The target was a bacterial response regulator transcription factor. Its binding site combined the face of a helix near the N terminus with adjacent strands and loops.

Target sequence: MKLRVLIVSNVRVVREGLNSILEQRDAVDVVSTADLPHAGDRSARLRPDVILFDAARRDSVEFVKDLVASAPHSKVVAFGVRETDEEILALAAAGTAGYVSEGAESGDVVRVLERVMCNELPCSPRAAASLYRRVAVLSQGGNELAGVGNGHAGPMGLSRRELQIAHLIDRGLTNKQIASRLGIEAATVKNHVHNLCEKLEVHRRGAAVARIRAISHALATSPDSAPETGPTLEARKYQ

Starting minibinder, 76 residues: DDNSGDMSIEEMKELFRELARAVASRSPSLSPSIRSILDSLLEKIPPLIQKLEENGPDEETQREIWQLMQIAFMLL

The two are predicted to dock like this:
């Protein structure tokens, strides 16, 4: 029985090229192609086994989480993935079932699709180590880590309160909405956001949010913490 | 090097020339539909390389070029 595949990309020649690559294989039936605005509707109508999603363009990647949510009966596989820790973790956190790396050959594409349908993921030893290490971090929860032993807690040295706030920022809440939800002042939230950016050594809130998204998905099972752990009042340069 | 996007514009141009030569070499044995797709892919790459030459290195543009070349190599 052939795998029914929907190809999603905003670029026509990418859709056509991937279609031609996959149609050379007896194991695959490309049931349609779509750009991003039509992918959800097309998926609901056709109910493919796999959605092969073009991840090489930044605007395409921003929709991955919505695409996964709109296609609960399909496995979403990202194509053209650069195997950085940031990208691998983001795609895993979005709920993708696997990925095809930038260096893959045509035979590798079909092999990845087949393995994903068996609940397996071909990945490089480096990617596997990155995912394995992330699981170790998540297993430690929001508690202070023995590895930091010097007073910092949680992933990236973030306190439990800072992780809570990071999660709410990732969900799109404003500082006022965060303050209301946590029962604290908006000025206190602003100070926590400042401390987050300093601890993550980032210059922009967007870069901080991108890094936090990988952690926040992994921490979605953390219990709601009412007690504030107290902000770190360190000088911003000496973290 | 785990973050090697260090391919210079000159190296990228040489890789494109290799791709174009490979397409020309294989073209007589390819189906008309595959030849048409390859021609379309090859038409899109030079403007992107020119964008890098004019504006300097840009990760998004380099990634677009690599994706198009990868698809073309897969079709060969």
């Amino acid at each position: 029985m052939k795998l029914r595949v929907l190809i999603v990309s905003n670029v026509r020649v990418v859709r056509e090229g991937l279609n031609s690559i996959l149609e050379q294989r007896d194991a695959v039936d490309v049931v349609s192609t779509a750009d991003l605005p039509h992918a959800g509707d097309r998926s609901a109508r056709l109910r493919p086994d796999v959605i092969l999603f073009d991840a090489a363009r930044r605007d395409s990647v921003e929709f991955v989480k919505d695409l996964v949510a709109s296609a609960p009966h399909s496995k979403v596989v990202a194509f053209g993935v650069r195997e950085t820790d940031e990208e691998i973790l983001a795609l895993a956190a979005a709920g993708t079932a696997g990925y095809v790396s930038e260096g893959a050959e045509s035979g590798d594409v079909v092999r990845v699709l087949e393995r994903v349908m068996c609940n397996e993921l071909p990945c490089s030893p480096r990617a596997a180590a990155s995912l394995y290490r992330r699981v170790a971090v998540l297993s430690q929860g929001g508690n202070e880590l023995a590895g930091v032993g010097n007073g910092h807690a949680g992933p990236m040295g973030l306190s439990r309160r800072e992780l809570q706030i990071a999660h709410l920022i990732d969900r799109g809440l404003t500082n006022k909405q965060i303050a209301s939800r946590l029962g604290i002042e908006a000025a206190t939230v602003k100070n926590h956001v400042h401390n987050l950016c300093e601890k993550l050594e980032v210059h922009r809130r967007g870069a901080a949010v991108a890094r936090i998204r990988a952690i926040s998905h992994a921490l979605a099972t953390s219990p709601d913490s009412a007690p504030e752990t107290g902000p770190t009042l360190e000088a911003r340069k000496y973290q | 090097d785990d973050n090697s996007g260090d391919m210079s514009i000159e190296e990228m141009k040489e890789l494109f020339r290799e791709l174009a030569r490979a397409v020309a070499s294989r073209s007589p044995s390819l189906s008309p539909s595959i030849r048409s797709i390859l021609d379309s892919l090859l038409e899109k790459i030079p403007p992107l390389i020119q964008k890098l030459e004019e504006n300097g290195p840009d990760e998004e543009t380099q990634r677009e070029i690599w994706q198009l070349m990868q698809i073309a190599f897969m079709l060969l």

On the target, V13, V14, G17, L18, I21, F79 and V109 formed a nonpolar surface, bordered by charged residues including E16, E23, D54, R57, R82, E87 and E102. The binder met it mainly through helix 3, with helix 2 alongside. All structures were computed, and the consequences of substitutions were deduced from predicted complexes rather than measured. Each round modified the best design so far, termed the template. Substitutions always refer to the binder.

## Round 1

The predicted effect of Q67T/Q70L on affinity was detrimental. In binder helix 3, Q67 had hydrogen-bonded to target D54 and R57, and Q70 to the backbone of target S101, E102 and A104. Both replacements lay against target F79, and the binder shifted, reaching target A208 and I212. In this background, the added nonpolar contact apparently did not repay the lost hydrogen bonds. The starting design remained the template.

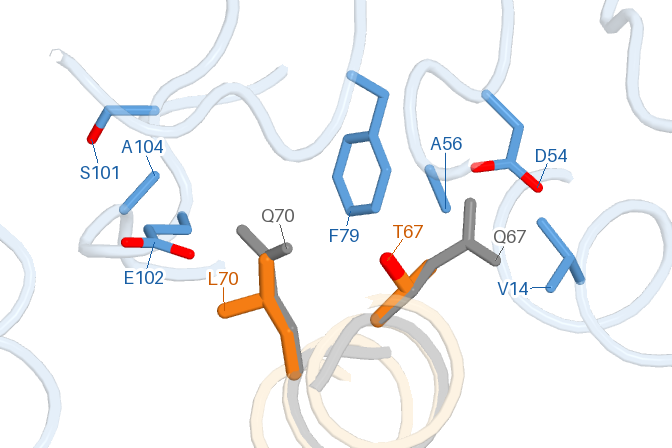
Q67T/Q70L near target D54, F79 and E102, with the old binder overlaid on the new pose (old side chains gray, new ones orange, target residues blue). Here and below, any dashes link polar atoms that lie close in one sampled model; the text counts only contacts that most of the models share.

## Round 2

Where L68S/I71P was introduced, predicted affinity fell sharply, and the binder could not be placed reliably. Binder I71 had rested on target V14, G17 and F79, whereas L68 only grazed target V13 and V14. Proline probably removed central packing and also disturbed helix 3, since it cannot donate a backbone hydrogen bond, but its effect was not isolated.

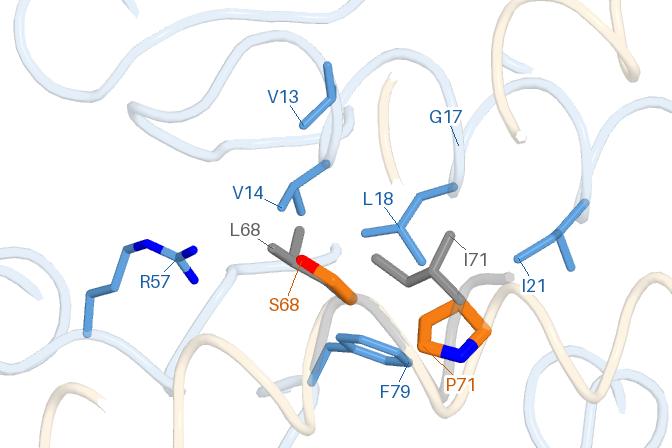
L68S/I71P superposed on the earlier pose, near target V13, V14, G17 and F79.

## Round 3

The binder bearing E64Q/F73K was predicted to engage the target more tightly than the template did. Binder E64 had formed a salt bridge with target R57, yet in the shifted pose neither Q64 nor K73 made a persistent contact, and F73 had made none before. The contacts therefore did not explain the gain. Both substitutions were carried forward.

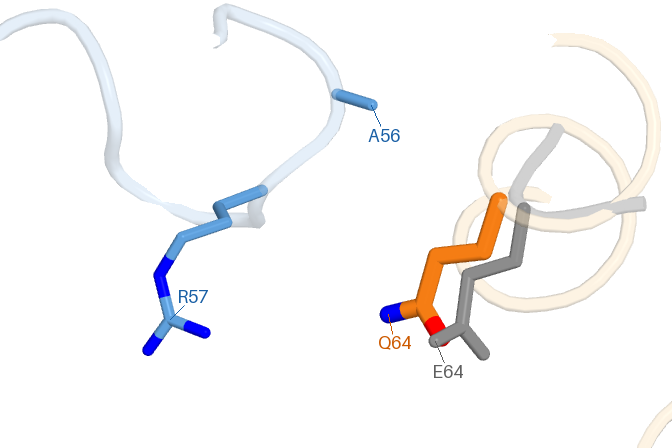
E64Q beside target A56 and R57.

## Round 4

The expected effect of E59A/Q64E/L68Q/I71S on affinity was strongly detrimental, and no dependable complex emerged. These helix 3 changes removed the glutamate paired with target R82, reversed E64Q, and put a small polar serine where isoleucine had covered target V14, G17, L18 and F79. Losing that hydrophobic cover was a plausible cause, though the other substitutions may have contributed.

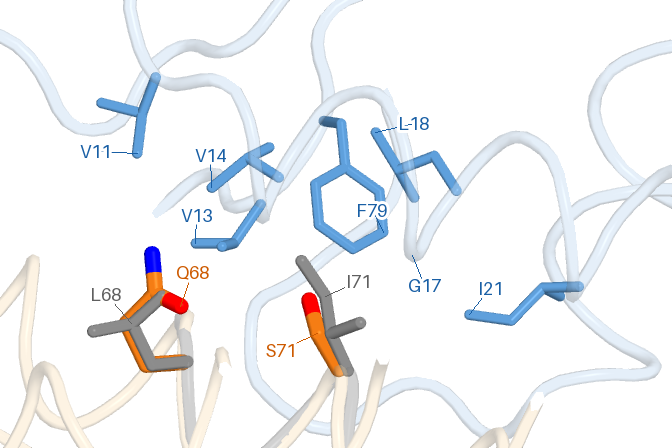
L68Q/I71S superposed on the earlier pose, near target V14, G17, L18 and F79.

## Round 5

With S40D/L41I/E59L/R63L, modelled affinity declined. Binder R63 had hydrogen-bonded to the backbone of target A55 and G80 and formed salt bridges with target E87 and E102, while binder E59 paired with target R82. Leucines could supply none of these polar interactions. On helix 2, I41 still touched target V13, but D40 brought a negative charge near target E16, possibly adding repulsion.

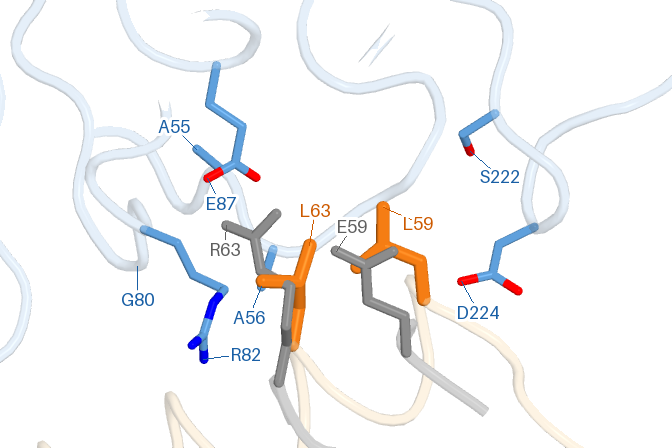
E59L/R63L with target A55, G80, R82 and E87.

## Round 6

The binder carrying G5S/S33K/Q67T/Q70L was computed to hold the target more tightly than the template did, and it became the new template. K33 in helix 2 gained a salt bridge with target E23, while the loop residue S5 made no stable contact. T67 and L70 again traded hydrogen bonds for packing against target F79, and binder W66 gained a hydrogen bond to the backbone of target E102. Because Q67T/Q70L had been unfavorable in round 1, the difference may have come from the new salt bridge or the E64Q/F73K background.

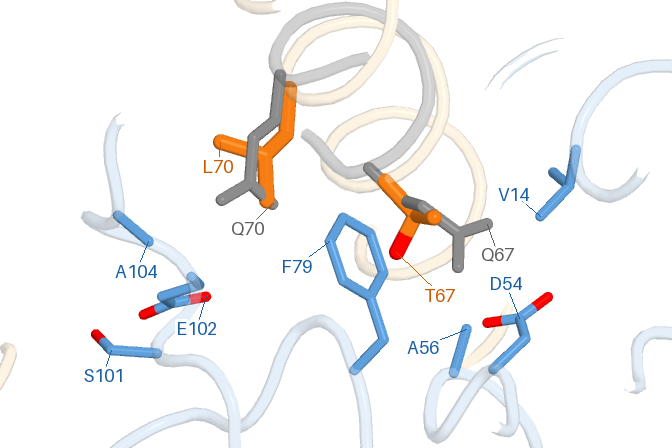
Q67T/Q70L with target V14, D54, F79 and E102.

## Round 7

No appreciable effect on affinity was expected from P47R/I71V, and the template was kept. Binder position 47 had no lasting contact in either form. The shorter V71 retained target G17 and F79 but lost V14 and L18. As the pose shifted, binder W66 and L75 lost contacts, while T67 reached target V14 and I37 reached target G17, perhaps in compensation.

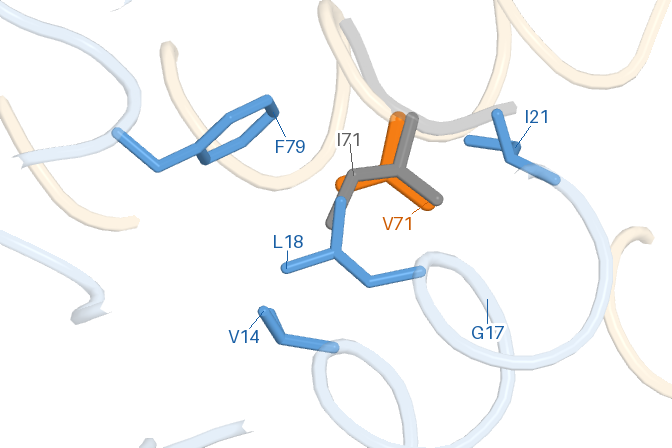
I71V among target V14, G17, L18 and F79.

## Round 8

Where R26K/S40G was made, predicted affinity was preserved. Binder position 26, in helix 1, stayed out of the interface, and position 40 only brushed target V13 as either serine or glycine. A hydrogen bond appeared between binder S5 and target R82 without evident benefit. Neither substitution was retained.

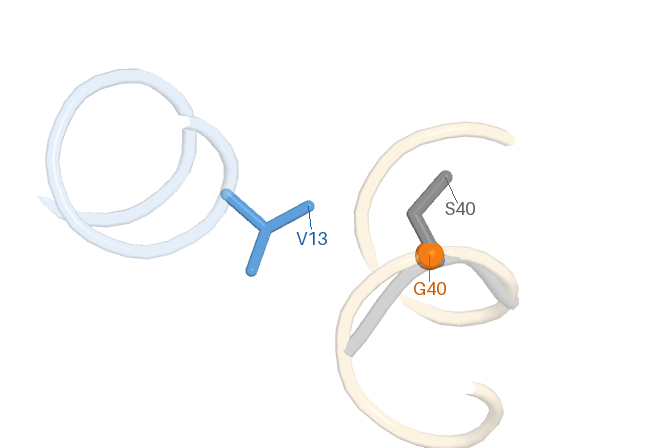
S40G beside target V13.

## Round 9

The binder bearing E60R/L70P/M74K/L75F was predicted to engage the target far less tightly than the template did, and its placement was uncertain. Binder M74 had nestled among target I21, F79, A104, E105, S106 and V109, a largely nonpolar setting ill suited to lysine. Proline at 70 could also have distorted helix 3, and arginine at 60 could have repelled target R57. These possibilities were not separated.

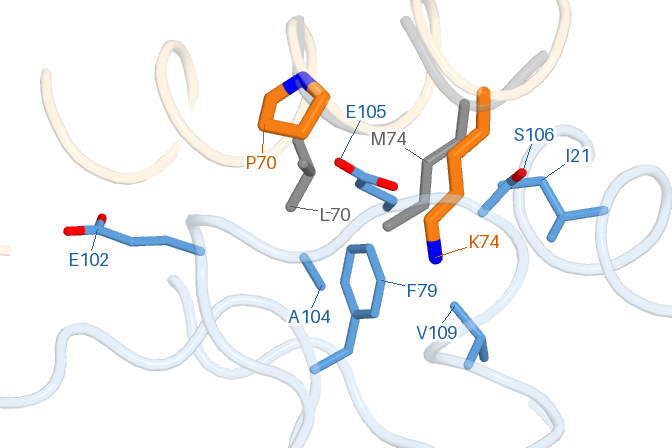
L70P/M74K superposed on the earlier pose, near target I21, F79, E102 and V109.

## Round 10

For S40G/L52Q, essentially no effect on affinity was expected. Both positions lay in helix 2, where residue 40 still skimmed target V13 and residue 52 made no consistent contact before or after. As in round 8, the serine side chain appeared dispensable. The template was unchanged.

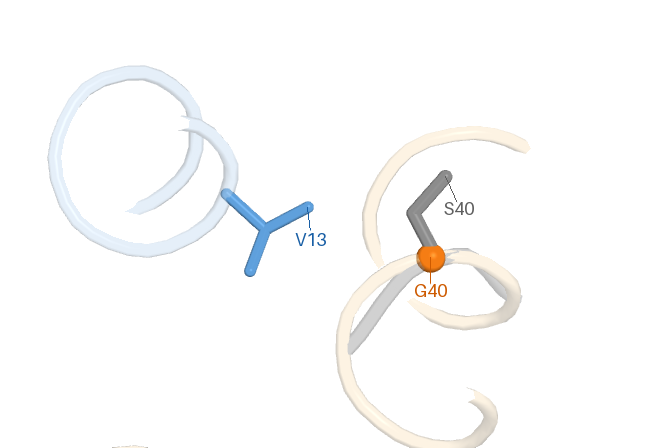
S40G next to target V13.

## Round 11

With K33H/L70F/I71A/L75P, computed affinity dropped steeply, and no reliable binding mode was found. The set removed the lysine paired with target E23, enlarged one side chain facing target F79 and truncated another. It also put proline where binder L75 had met target S20 and I21. Poorer packing along helix 3 was a likely contributor.

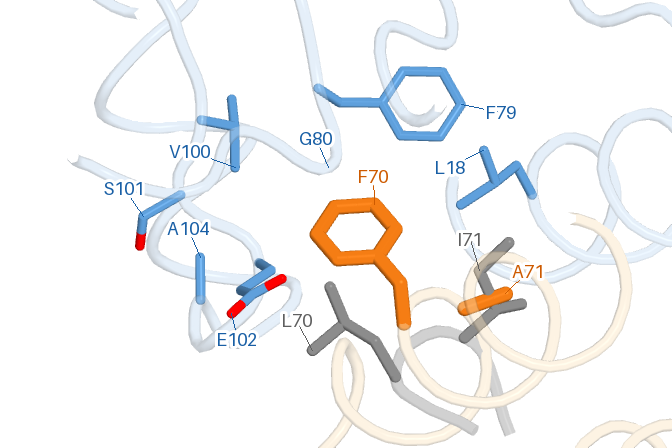
L70F/I71A with target L18, F79 and E102.

## Round 12

The binder bearing N3Q/L75F was modelled as engaging the target less tightly than the template did. F75 kept contact with target S20 and I21 and added G17, while loop position 3 lost its faint contact with target R82 and E102. Elsewhere, binder E59 lost its salt bridge and W66 its hydrogen bond. The larger ring may have unsettled helix 3, although a role for N3Q was not excluded.

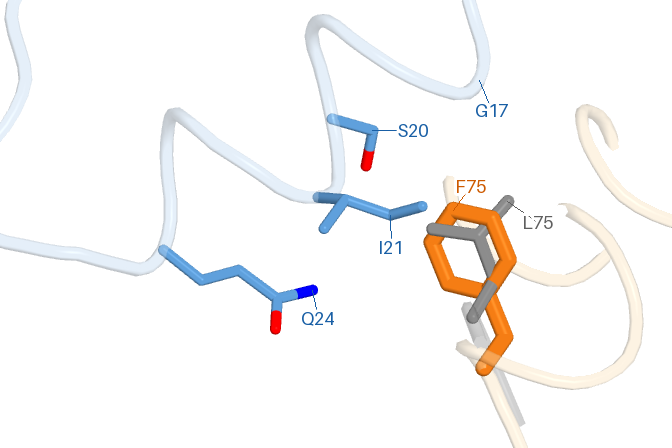
L75F against target G17, S20, I21 and Q24.

## Round 13

The predicted effect of D1E/E60D/L70V/I71Y on affinity was severely detrimental. The binder adopted a different pose, in which Y71 left target G17 and L18, extended toward target V11 and A56, and hydrogen-bonded to target D54. The shorter V70 and D60 lost target F79 and R57, respectively, and position 1 remained uninvolved. Tyrosine was perhaps too bulky for the space that isoleucine had filled.

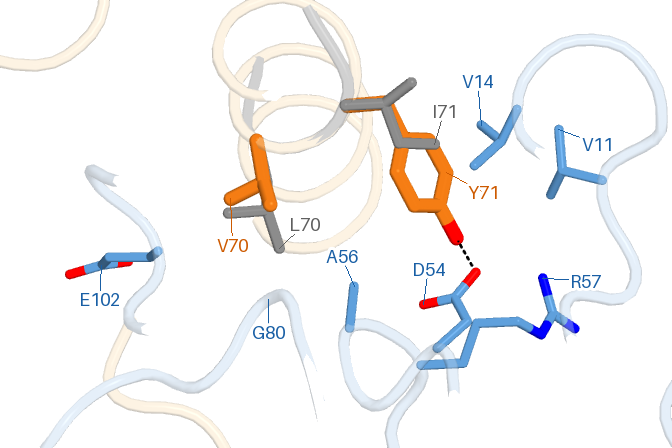
L70V/I71Y near target V11, V14, D54 and E102, with the old binder overlaid on the new pose.

## Round 14

Where K33S/P57A/T67Q/L70Q was made, expected affinity fell. The restored glutamines recovered their hydrogen bonds, but the salt bridge to target E23 disappeared, as did the bond from binder W66 to target E102. Binder loop position 57 had no regular partner. This near reversal of round 6 was consistent with a useful role for K33, without isolating it.

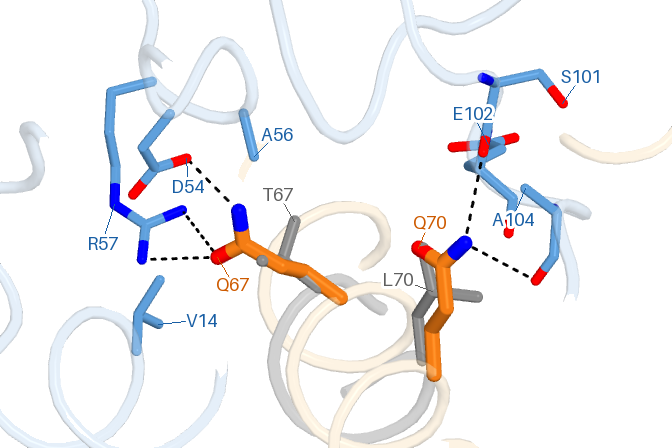
T67Q/L70Q with target D54, R57, S101, E102 and A104.

## Round 15

The binder carrying I71F/M74Y was predicted to hold the target much more weakly than the template did, and it found no well-defined position. Binder I71 and M74 had together covered the target's nonpolar surface from V14 across F79 to V109. Rigid aromatic rings probably fitted it less well than aliphatic chains, suggesting that shape mattered as well as hydrophobicity.

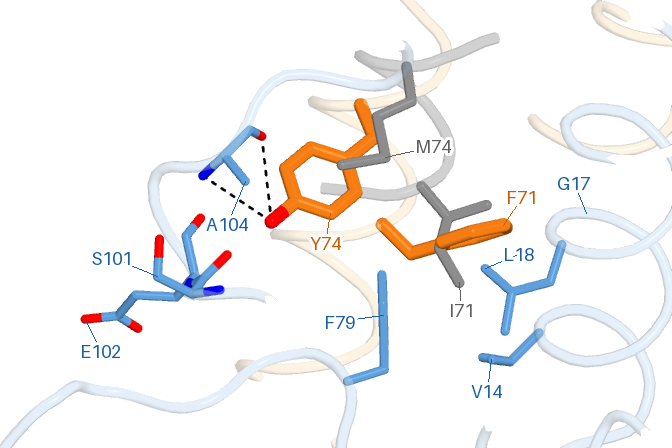
I71F/M74Y with target V14, L18, F79 and A104.

## Round 16

The computed effect of D1E/K33Y/L41E/E60F on affinity was strongly detrimental, leaving the complex poorly defined. Binder L41 had leaned on target V13, an unfavorable partner for a charged glutamate. The set also removed the lysine that paired with target E23 and the glutamate beside target R57. Since binder I71 and M74 were untouched, those residues were evidently not sufficient alone.

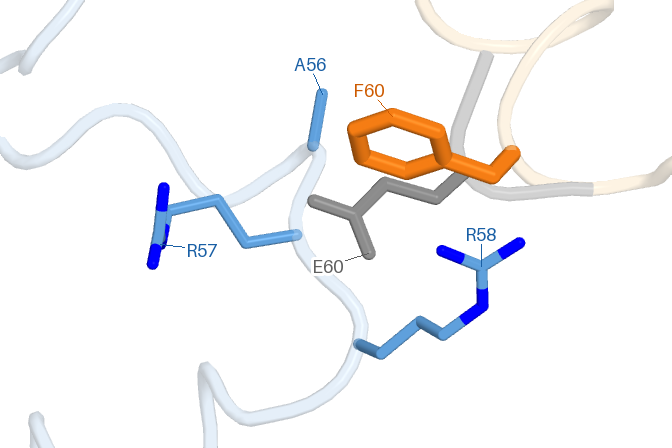
E60F near target A56, R57 and R58.

## Round 17

With D1S/L70Q, modelled affinity was maintained. Binder Q70 kept the contacts that leucine had made with target F79 and E102, and added hydrogen bonds to the backbone of target S101, E102 and A104. The cost of stripping water from the amide may have offset those bonds. Position 1 again had no stable contact, and the template was kept.

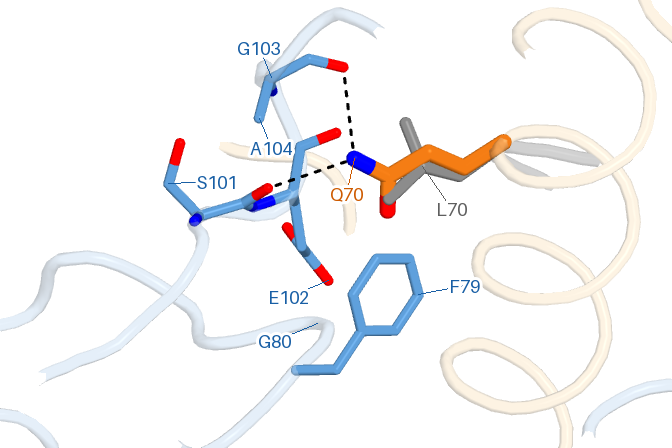
L70Q with target F79, S101, E102 and A104.

## Round 18

The binder bearing N3V/I71V was expected to engage the target about as tightly as the template did. V71 retained target G17, L18 and F79, while binder T67 picked up the lost contact with target V14, as in round 7. Binder V3 only grazed target E102. Valine thus appeared adequate at position 71, but the variant was not adopted.

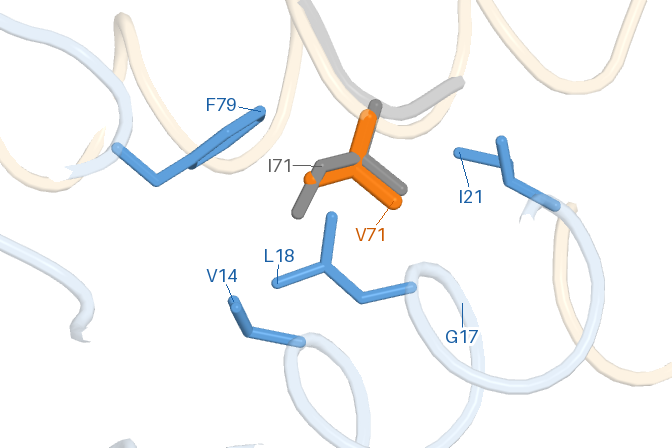
I71V with target V14, G17, L18 and F79.

## Final design and target preferences

The best design came from round 6. It carried G5S/S33K/E64Q/Q67T/Q70L/F73K, had a confidently modelled interface, and was predicted to bind more tightly than the starting design.

Final sequence: DDNSSDMSIEEMKELFRELARAVASRSPSLSPKIRSILDSLLEKIPPLIQKLEENGPDEETQRQIWTLMLIAKMLL

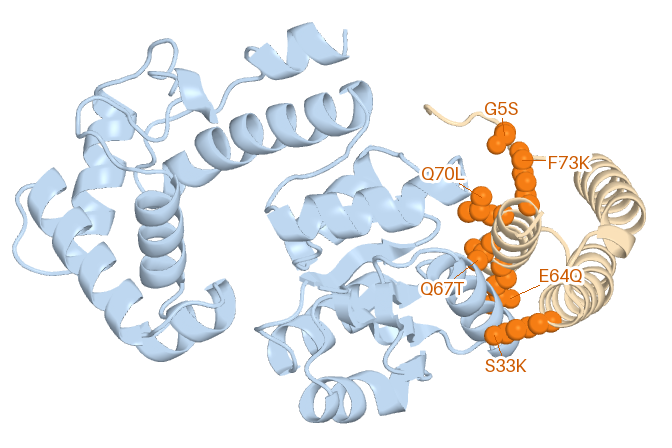
The final complex, with the target pale blue, the binder pale orange and side chains differing from the start as orange spheres.

The predictions favored an intact helix 3 presenting aliphatic side chains to the target's nonpolar surface: isoleucine or valine at binder position 71, methionine at 74 and leucine at 75. Position 70 accepted leucine or glutamine beside target F79 and E102. T67 and Q64/K73 belonged to the best combination, although their individual contributions were unresolved.

Around this core, the favored binder kept L41 against target V13 and W66 against target E102. It also offered complementary charges, with K33, E59 and R63 facing target E23, R82 and E87, respectively. Judging from combined substitutions, the predictions argued against proline in helix 3, aromatic rings at 71, 74 or 75, alanine or serine at 71, charges at 41 or 74, and removal of the peripheral salt bridges.